# A minibinder on the helical face of a DUF402 protein

A binder for this bacterial DUF402 domain-containing protein had to cover a helical surface rich in leucine while accommodating the polar side chains alongside it. Nonpolar groups gain from being buried, whereas polar groups that lose their water need replacement partners. Every structure and binding effect described here was calculated, and none was measured.

Target sequence: MPTLYRKRLIPDECVNLKDDNIIFLDSDAIMTSWNTFRPKAEFTHGTSYYVINEGFKISKFYKADNSLAYIYCDIIDTSYDAVSDTYIFTDLLADVIIENDGRVRVVDLDELGDALTENIISCELMSDALHKLNKLLTAIYNGTFNEYIRILESHE

Starting binder: ESAAERRRRIQRELLFALDGLVSLAERVPVIKDVSQEILRVLAKIEDLDPEKVAALDRRLDAIDPNN

Here is the predicted structure of the unmutated complex.
């Protein structure tokens, strides 16, 4: 089983996801289940679908009673090292939240400006991230995003 | 590729990505505000061609987000 890391640019951190359970794995997709012990968090566990070839991480966040809190989408860059069998998922941009009532919010756009101002992200990576965001939003509003959710749920 | 050529290529790539988001907002008007904010942030920071930014901004301004 590979080792998984989540890398953030703001703040600069890289976290070993050692407690995440890999429930599905192939060259284009990783699905994980996980629990959180964050005090006062609305959610307690979730399932993440890493759509590596598209650059999305799609997560269902669940409350303690197993009702859905929301769907949270990250734009990611994925690096894989075959020697160490290690994935590093780098969160790139603003996140997209799909609320239970169907509202779609793009959040953390201020972090996008900060990352560019501080030269934390290259313009090449920013351009790539914006194309991925366009693909994600397009899928959400044309209905094809539901296919990612169906696939995620088939492995839960 | 020279440093100047690389800078111009990157600026073209960013403008192309922004054009894509503007085109999406023309098809899905509810995301107009998202596309406007991204354009505003990148135009301010990356010193993009102001004429091309203005053209994208005019396309966004023409969108009725309730349509």
């Amino acid at each position: 089983m590979p080792t998984l890391y989540r890398k953030r640019l703001i703040p600069d951190e890289c976290v070993n996801l050692k407690d995440d359970n890999i429930i599905f794995l192939d060259s284009d997709a990783i699905m994980t289940s996980w629990n959180t012990f964050r005090p006062k968090a609305e959610f307690t566990h979730g399932t993440s679908y890493y759509v590596i070839n598209e650059g999305f991480k799609i997560s269902k966040f669940y409350k303690a009673d197993n009702s859905l809190a929301y769907i949270y989408c990250d734009i990611i860059d994925t690096s894989y090292d075959a020697v160490s069998d290690t994935y590093i998922f780098t969160d790139l941009l603003a996140d997209v939240i799909i609320e239970n009532d169907g509202r779609v919010r793009v959040v953390d756009l201020d972090e996008l400006g900060d990352a560019l101002t501080e030269n934390i992200i290259s313009c090449e990576l920013m351009s790539d991230a914006l194309h991925k965001l366009n693909k994600l939003l397009t899928a959400i509003y044309n209905g094809t995003f539901n296919e990612y959710i169906r696939i995620l749920e088939s492995h839960e | 590729e020279s440093a100047a050529e690389r800078r111009r290529r990157i600026q073209r790539e960013l403008l192309f990505a922004l054009d894509g988001l503007v085109s999406l907002a023309e098809r899905v008007p509810v995301i107009k505000d998202v596309s406007q904010e991204i354009l505003r942030v990148l135009a301010k920071i990356e010193d993009l061609d102001p004429e091309k930014v203005a053209a994208l901004d005019r396309r966004l301004d023409a969108i009725d987000p309730n349509n």

The binder had 67 residues, so all residues numbered above 100 belong to the target. Its first helix ran from Glu124 past Leu130 to Thr138, a loop covered Tyr141, and its second helix returned across Val106, Leu109 and Leu116. Each variant was built on the current lead, initially the starting design.

## The leucine patch and its flanks

The complex with the R6L+L14Y+V28L variant was predicted to be far weaker than that with the current lead. Arg6 had formed a salt bridge with Glu124, Leu14 had rested on Met126 and Ser127, and Val28 on Tyr141. No reliable pose emerged. Leucine cannot pair charges, and tyrosine may have crowded Met126.

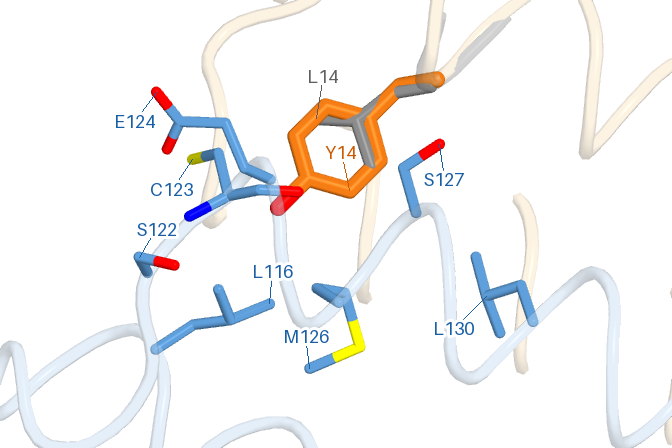
L14Y overlaid on the earlier pose near Met126 and Ser127, with the old side chain gray, the new one orange and target residues blue. Dashes in these pictures mark polar contacts in a single prediction; only those that persist from model to model count as bonds in the text.

The computed outcome of V30M+I38V+V41A was a large loss. Val30 had touched Tyr141, while on the second helix Ile38 had covered Leu109 and Leu130, and Val41 had met Leu112 and Gly113. The variant could not be placed confidently, perhaps because the shorter side chains buried less nonpolar surface.

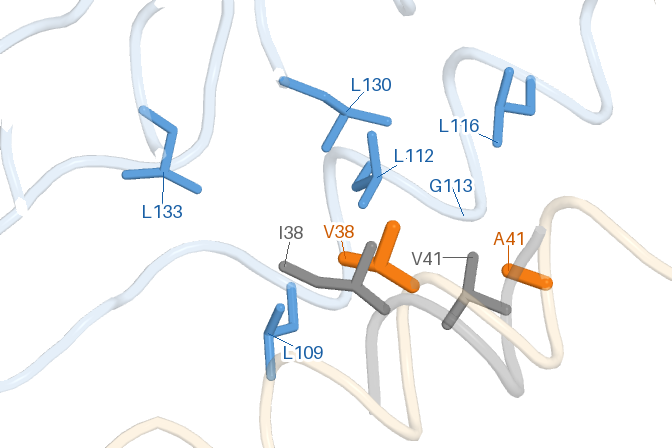
I38V+V41A beside Leu109, Leu112, Gly113 and Leu130.

L21D+I31V+E46N counted as a heavy predicted setback, with no dependable pose. Leu21 had lain against Leu130 and Asn134, and Ile31 against Tyr141, while Glu46 had no lasting contact. Burying aspartate's charge beside a leucine was a plausible cost.

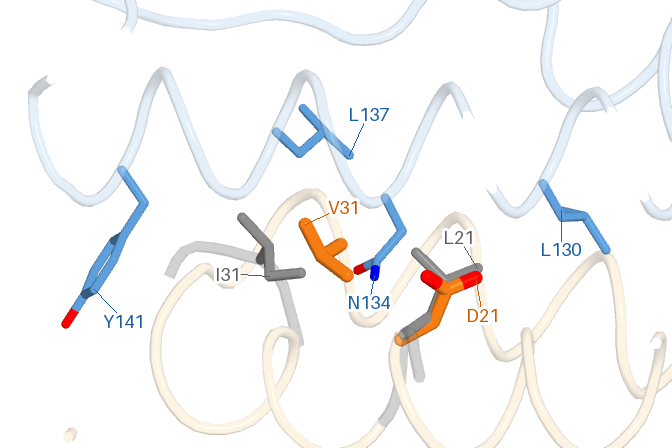
L21D+I31V near Leu130, Asn134 and Tyr141.

The A17G+R27M+L42F variant was expected to bind much less tightly than the current lead. Ala17 had fitted against Leu130 and His131, Arg27 had grazed Thr138, and Leu42 had met Leu116. The new arrangement remained uncertain, but glycine removes a packing methyl group and tends to destabilize helices.

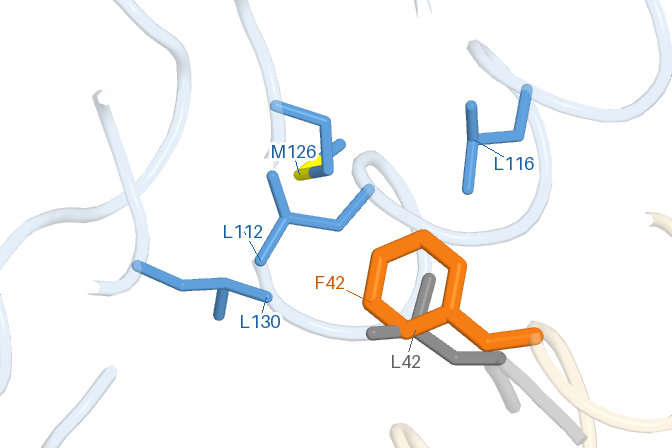
L42F among Leu112, Leu116, Met126 and Leu130.

## Around Ser127 and His131

For E13D+A17G+L42A, the predicted result was a steep decline, without a credible pose. Glu13 had made a backbone hydrogen bond with Ser127. Aspartate and glycine both suit helices poorly, and alanine probably fell short of Leu116, which Leu42 had reached.

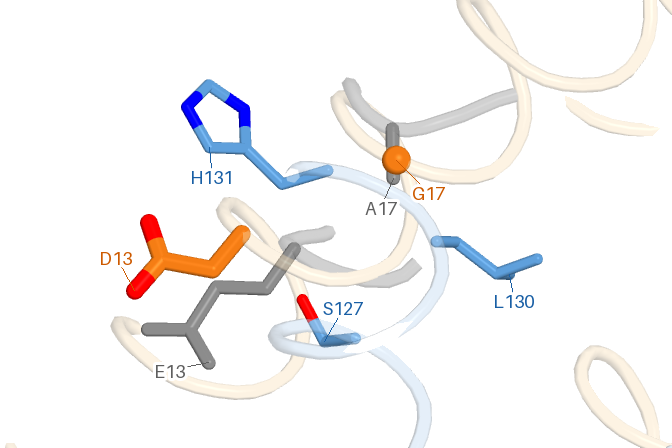
A17G+E13D beside Ser127, Leu130 and His131.

R6K+F16M+L42R was a clear loser by a wide computed margin. Lysine preserved the charge that had paired with Glu124, methionine replaced a ring lying on His131, and arginine brought charge to the leucine patch. That last mismatch seemed the likeliest trouble, though no trustworthy pose was available to check it.

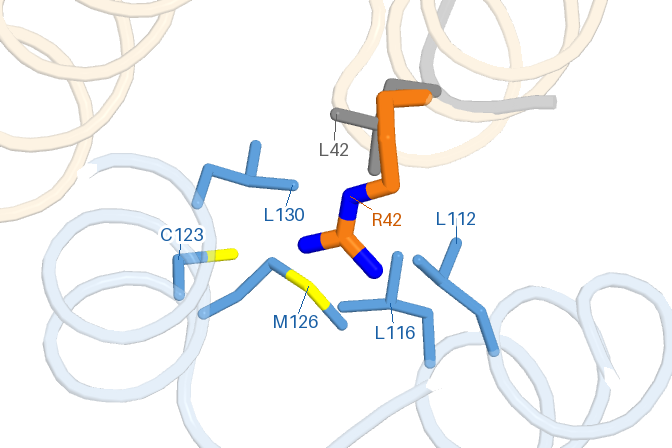
L42R overlaid on the earlier pose near Leu116, Met126 and Leu130.

## From Asn134 to Tyr141

The complex with E13K+L24Y+V34W was modelled as far weaker, and its geometry was unresolved. Besides reversing the charge beside Ser127, the edits enlarged Leu24, which had touched Leu137 and Thr138, and Val34, which had touched Val106. The rings may have held the surfaces apart.

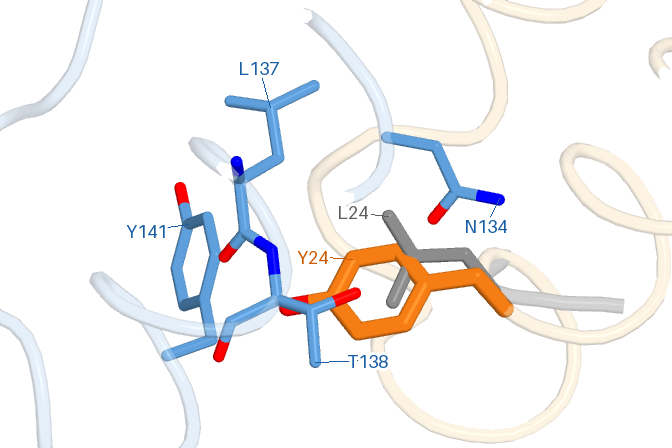
L24Y overlaid on the earlier pose near Leu137, Thr138 and Tyr141.

The predicted outcome of L21H+V30E+E37Q was an improvement, and this variant became the current lead. Where Leu21 had only packed, His21 hydrogen-bonded to the backbone of Leu130 and lay against Leu133 and Asn134. Glu30 added a hydrogen bond to its position's contact with Tyr141, and Gln37 stayed on Leu109.

Elsewhere, Glu13 gained a backbone hydrogen bond with His131, Ile31 reached Leu137, and Leu42 shifted from Leu116 to Leu130. Combining packing with polar pairing plausibly suited this mixed surface, although no edit could be credited alone.

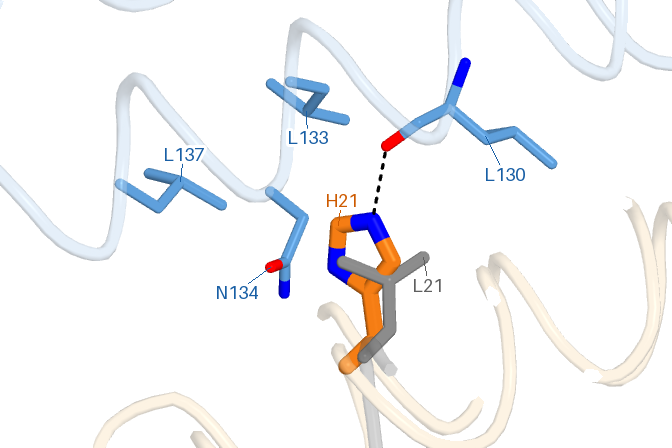
L21H among Leu130, Leu133, Asn134 and Leu137.

L24V+E30Q+V41I amounted to a severe predicted loss and yielded no convincing pose. Valine shortened the side chain on Leu137, glutamine neutralized the one bonded to Tyr141, and isoleucine added bulk opposite Gly113. Since glycine lets a neighboring helix approach closely, room there may have been limited.

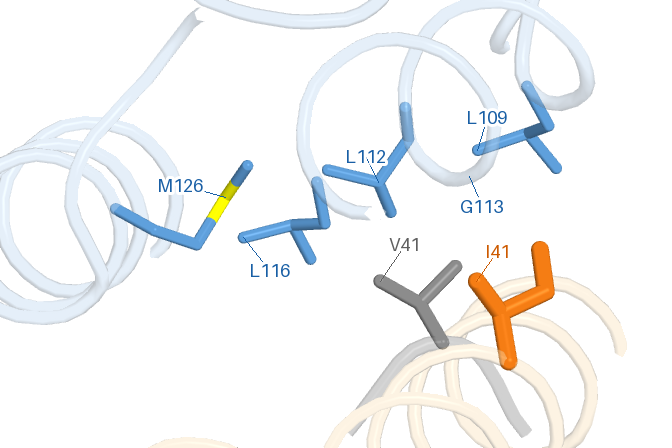
V41I near Leu109, Gly113 and Leu116.

The F16E+V28Y+E46P variant was predicted to bind more tightly and became the current lead. Glu16 only brushed His131, where phenylalanine had packed. Tyr28 took over valine's contact with Tyr141, possibly offering a broader surface, and Pro46, like its predecessor, made no persistent contact.

Arg9 gained a salt bridge with Glu124, and Leu24 regained Thr138. Glu30 lost its hydrogen bond to Tyr141, so that bond appeared dispensable.

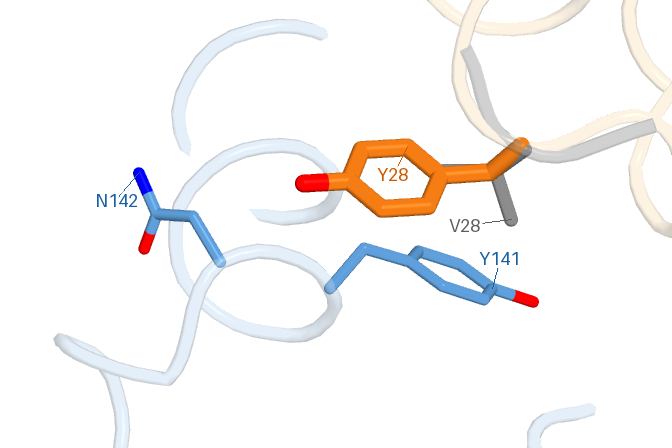
V28Y beside Tyr141 and Asn142.

With Y28Q+E30F+L42F, computed engagement fell sharply and the pose became doubtful. The edits moved the aromatic ring between loop positions that had both touched Tyr141, and enlarged the leucine resting on Leu130. Phenylalanine at 42 had also appeared in an earlier loss, again with other edits.

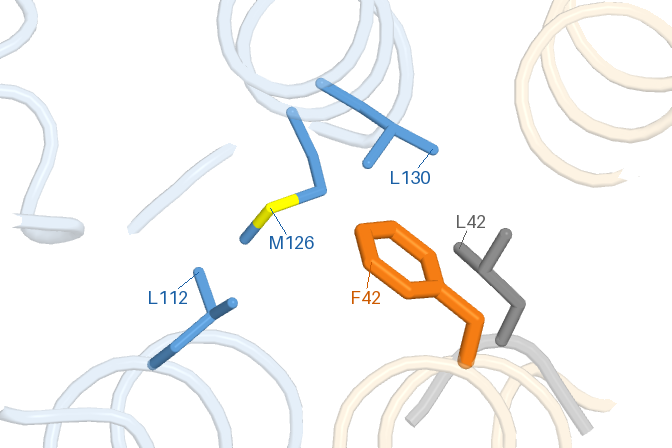
L42F near Leu112, Met126 and Leu130.

## Along the first helix

A17S+H21Y+I31W was a major loser for predicted binding. Ser17 merely skimmed Leu130 and His131, where alanine had packed. Tyr21 kept the bond to the Leu130 backbone and added one to that of Asn134, while Trp31 extended beyond Leu137 and Tyr141 to Val104 and Val106. The broader contacts did not explain the result, but the poorer fit at 17 may have contributed.

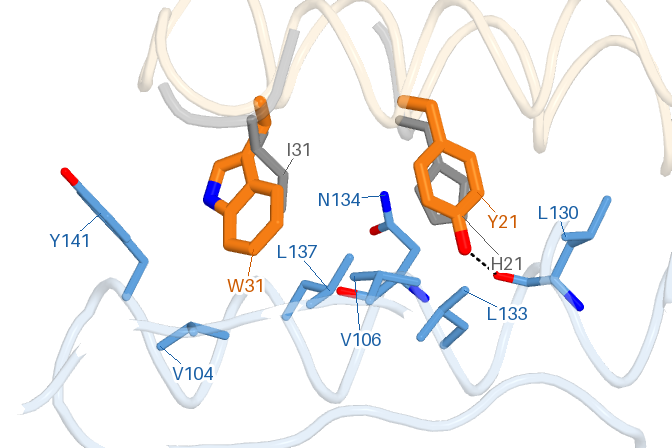
H21Y+I31W near Val104, Val106, Leu130, Asn134 and Tyr141.

The complex with H21Y+Y28W+I38L was expected to be weaker than that with the current lead. Tyr21 again bonded to the backbone of Leu130 and Asn134, Trp28 reached Asn142 as well as Tyr141, and Leu38 retained Leu109 and Leu130. However, Ala17 lost His131, Gly20 lost its backbone hydrogen bond with Asn134, and Leu24 left Leu137. Larger rings may have nudged the first helix out of place.

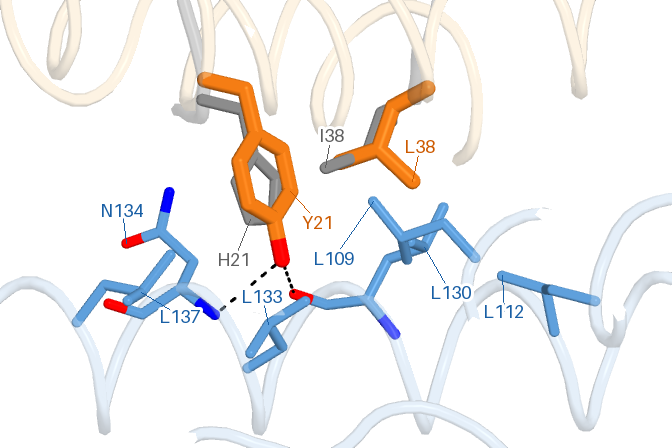
H21Y+I38L near Leu109, Leu130 and Asn134.

The modelled outcome of I10H+G20A+L24F was a large loss. His10 kept isoleucine's contact with Glu124 but not Cys123. Ala20 scarcely met Asn134, where glycine had hydrogen-bonded, and Phe24 added Tyr141 to leucine's partners.

Arg6 and Arg9 lost their salt bridges, and His21 traded its bond to Leu130 for one to Asn134. Added bulk probably shifted the helix, and new contacts from Glu13 to Ser127 and Leu18 to Leu130 did not compensate.

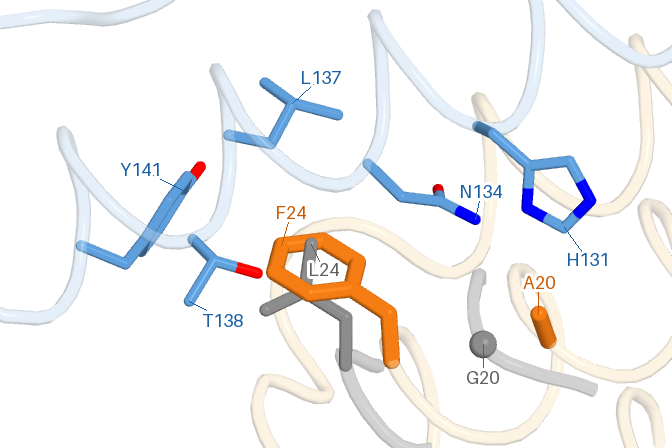
L24F+G20A near Asn134, Leu137, Thr138 and Tyr141.

R9Y+A17S+V34L likewise ranked as a substantial predicted setback. Tyr9 gave up the Glu124 salt bridge and found no stable partner. Ser17 stayed on Leu130 and exchanged packing on His131 for hydrogen bonds with Ser127 and Asn134, while Leu34 reached Leu137 as well as Val106.

Gly20 lost its bond to Asn134, and His21 again switched its bond there, also leaving Leu133. The new polar contacts apparently did not repay those surrendered.

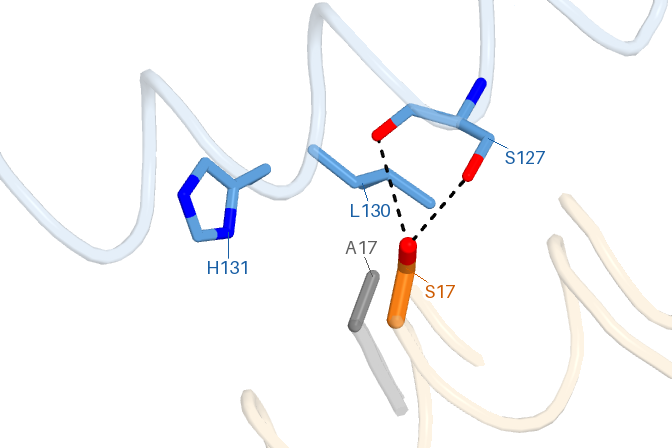
A17S beside Ser127, Leu130 and His131.

The L14N+H21L+V41T variant was predicted to bind far less tightly, with no secure pose. It put polar groups where Leu14 had covered Met126 and Val41 had met Gly113, and it removed the histidine that bonded to Leu130. Each edit could have mismatched its surroundings.

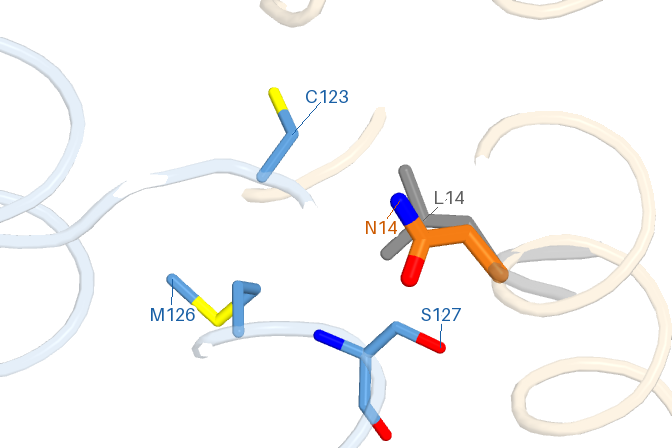
L14N overlaid on the earlier pose near Cys123, Met126 and Ser127.

## What the surface asked of a binder

The best design carried L21H+V30E+E37Q and F16E+V28Y+E46P. Its interface was modelled with confidence, and its predicted binding far exceeded that of the start.

Final binder: ESAAERRRRIQRELLEALDGHVSLAERYPEIKDVSQQILRVLAKIPDLDPEKVAALDRRLDAIDPNN

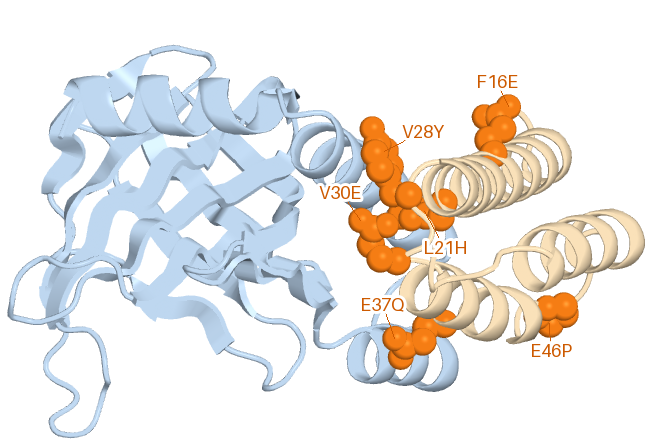
The final complex, with the target pale blue, the binder pale orange and side chains that differ from the start as orange spheres.

Because edits always came in groups, single-position preferences remained inferences. On the binder's first helix, the predictions favored arginines at 6 and 9 facing Glu124, aliphatic side chains at 10, 14 and 24, and small Ala17 and Gly20 for close approach. They favored histidine at 21, which both packed and hydrogen-bonded to the Leu130 backbone.

Around Tyr141, the favored set was Tyr28, Glu30 and Ile31. Val34, Ile38, Val41, Leu42 and Ile45 supplied nonpolar cover from Val106 to Leu130, with Gln37 on Leu109. The predictions argued against charge on the leucine patch, against trimming its aliphatic partners, and against extra bulk at 20, 24, 34, 41 and 42. They favored a close fit along the whole first helix over longer reach from any one side chain.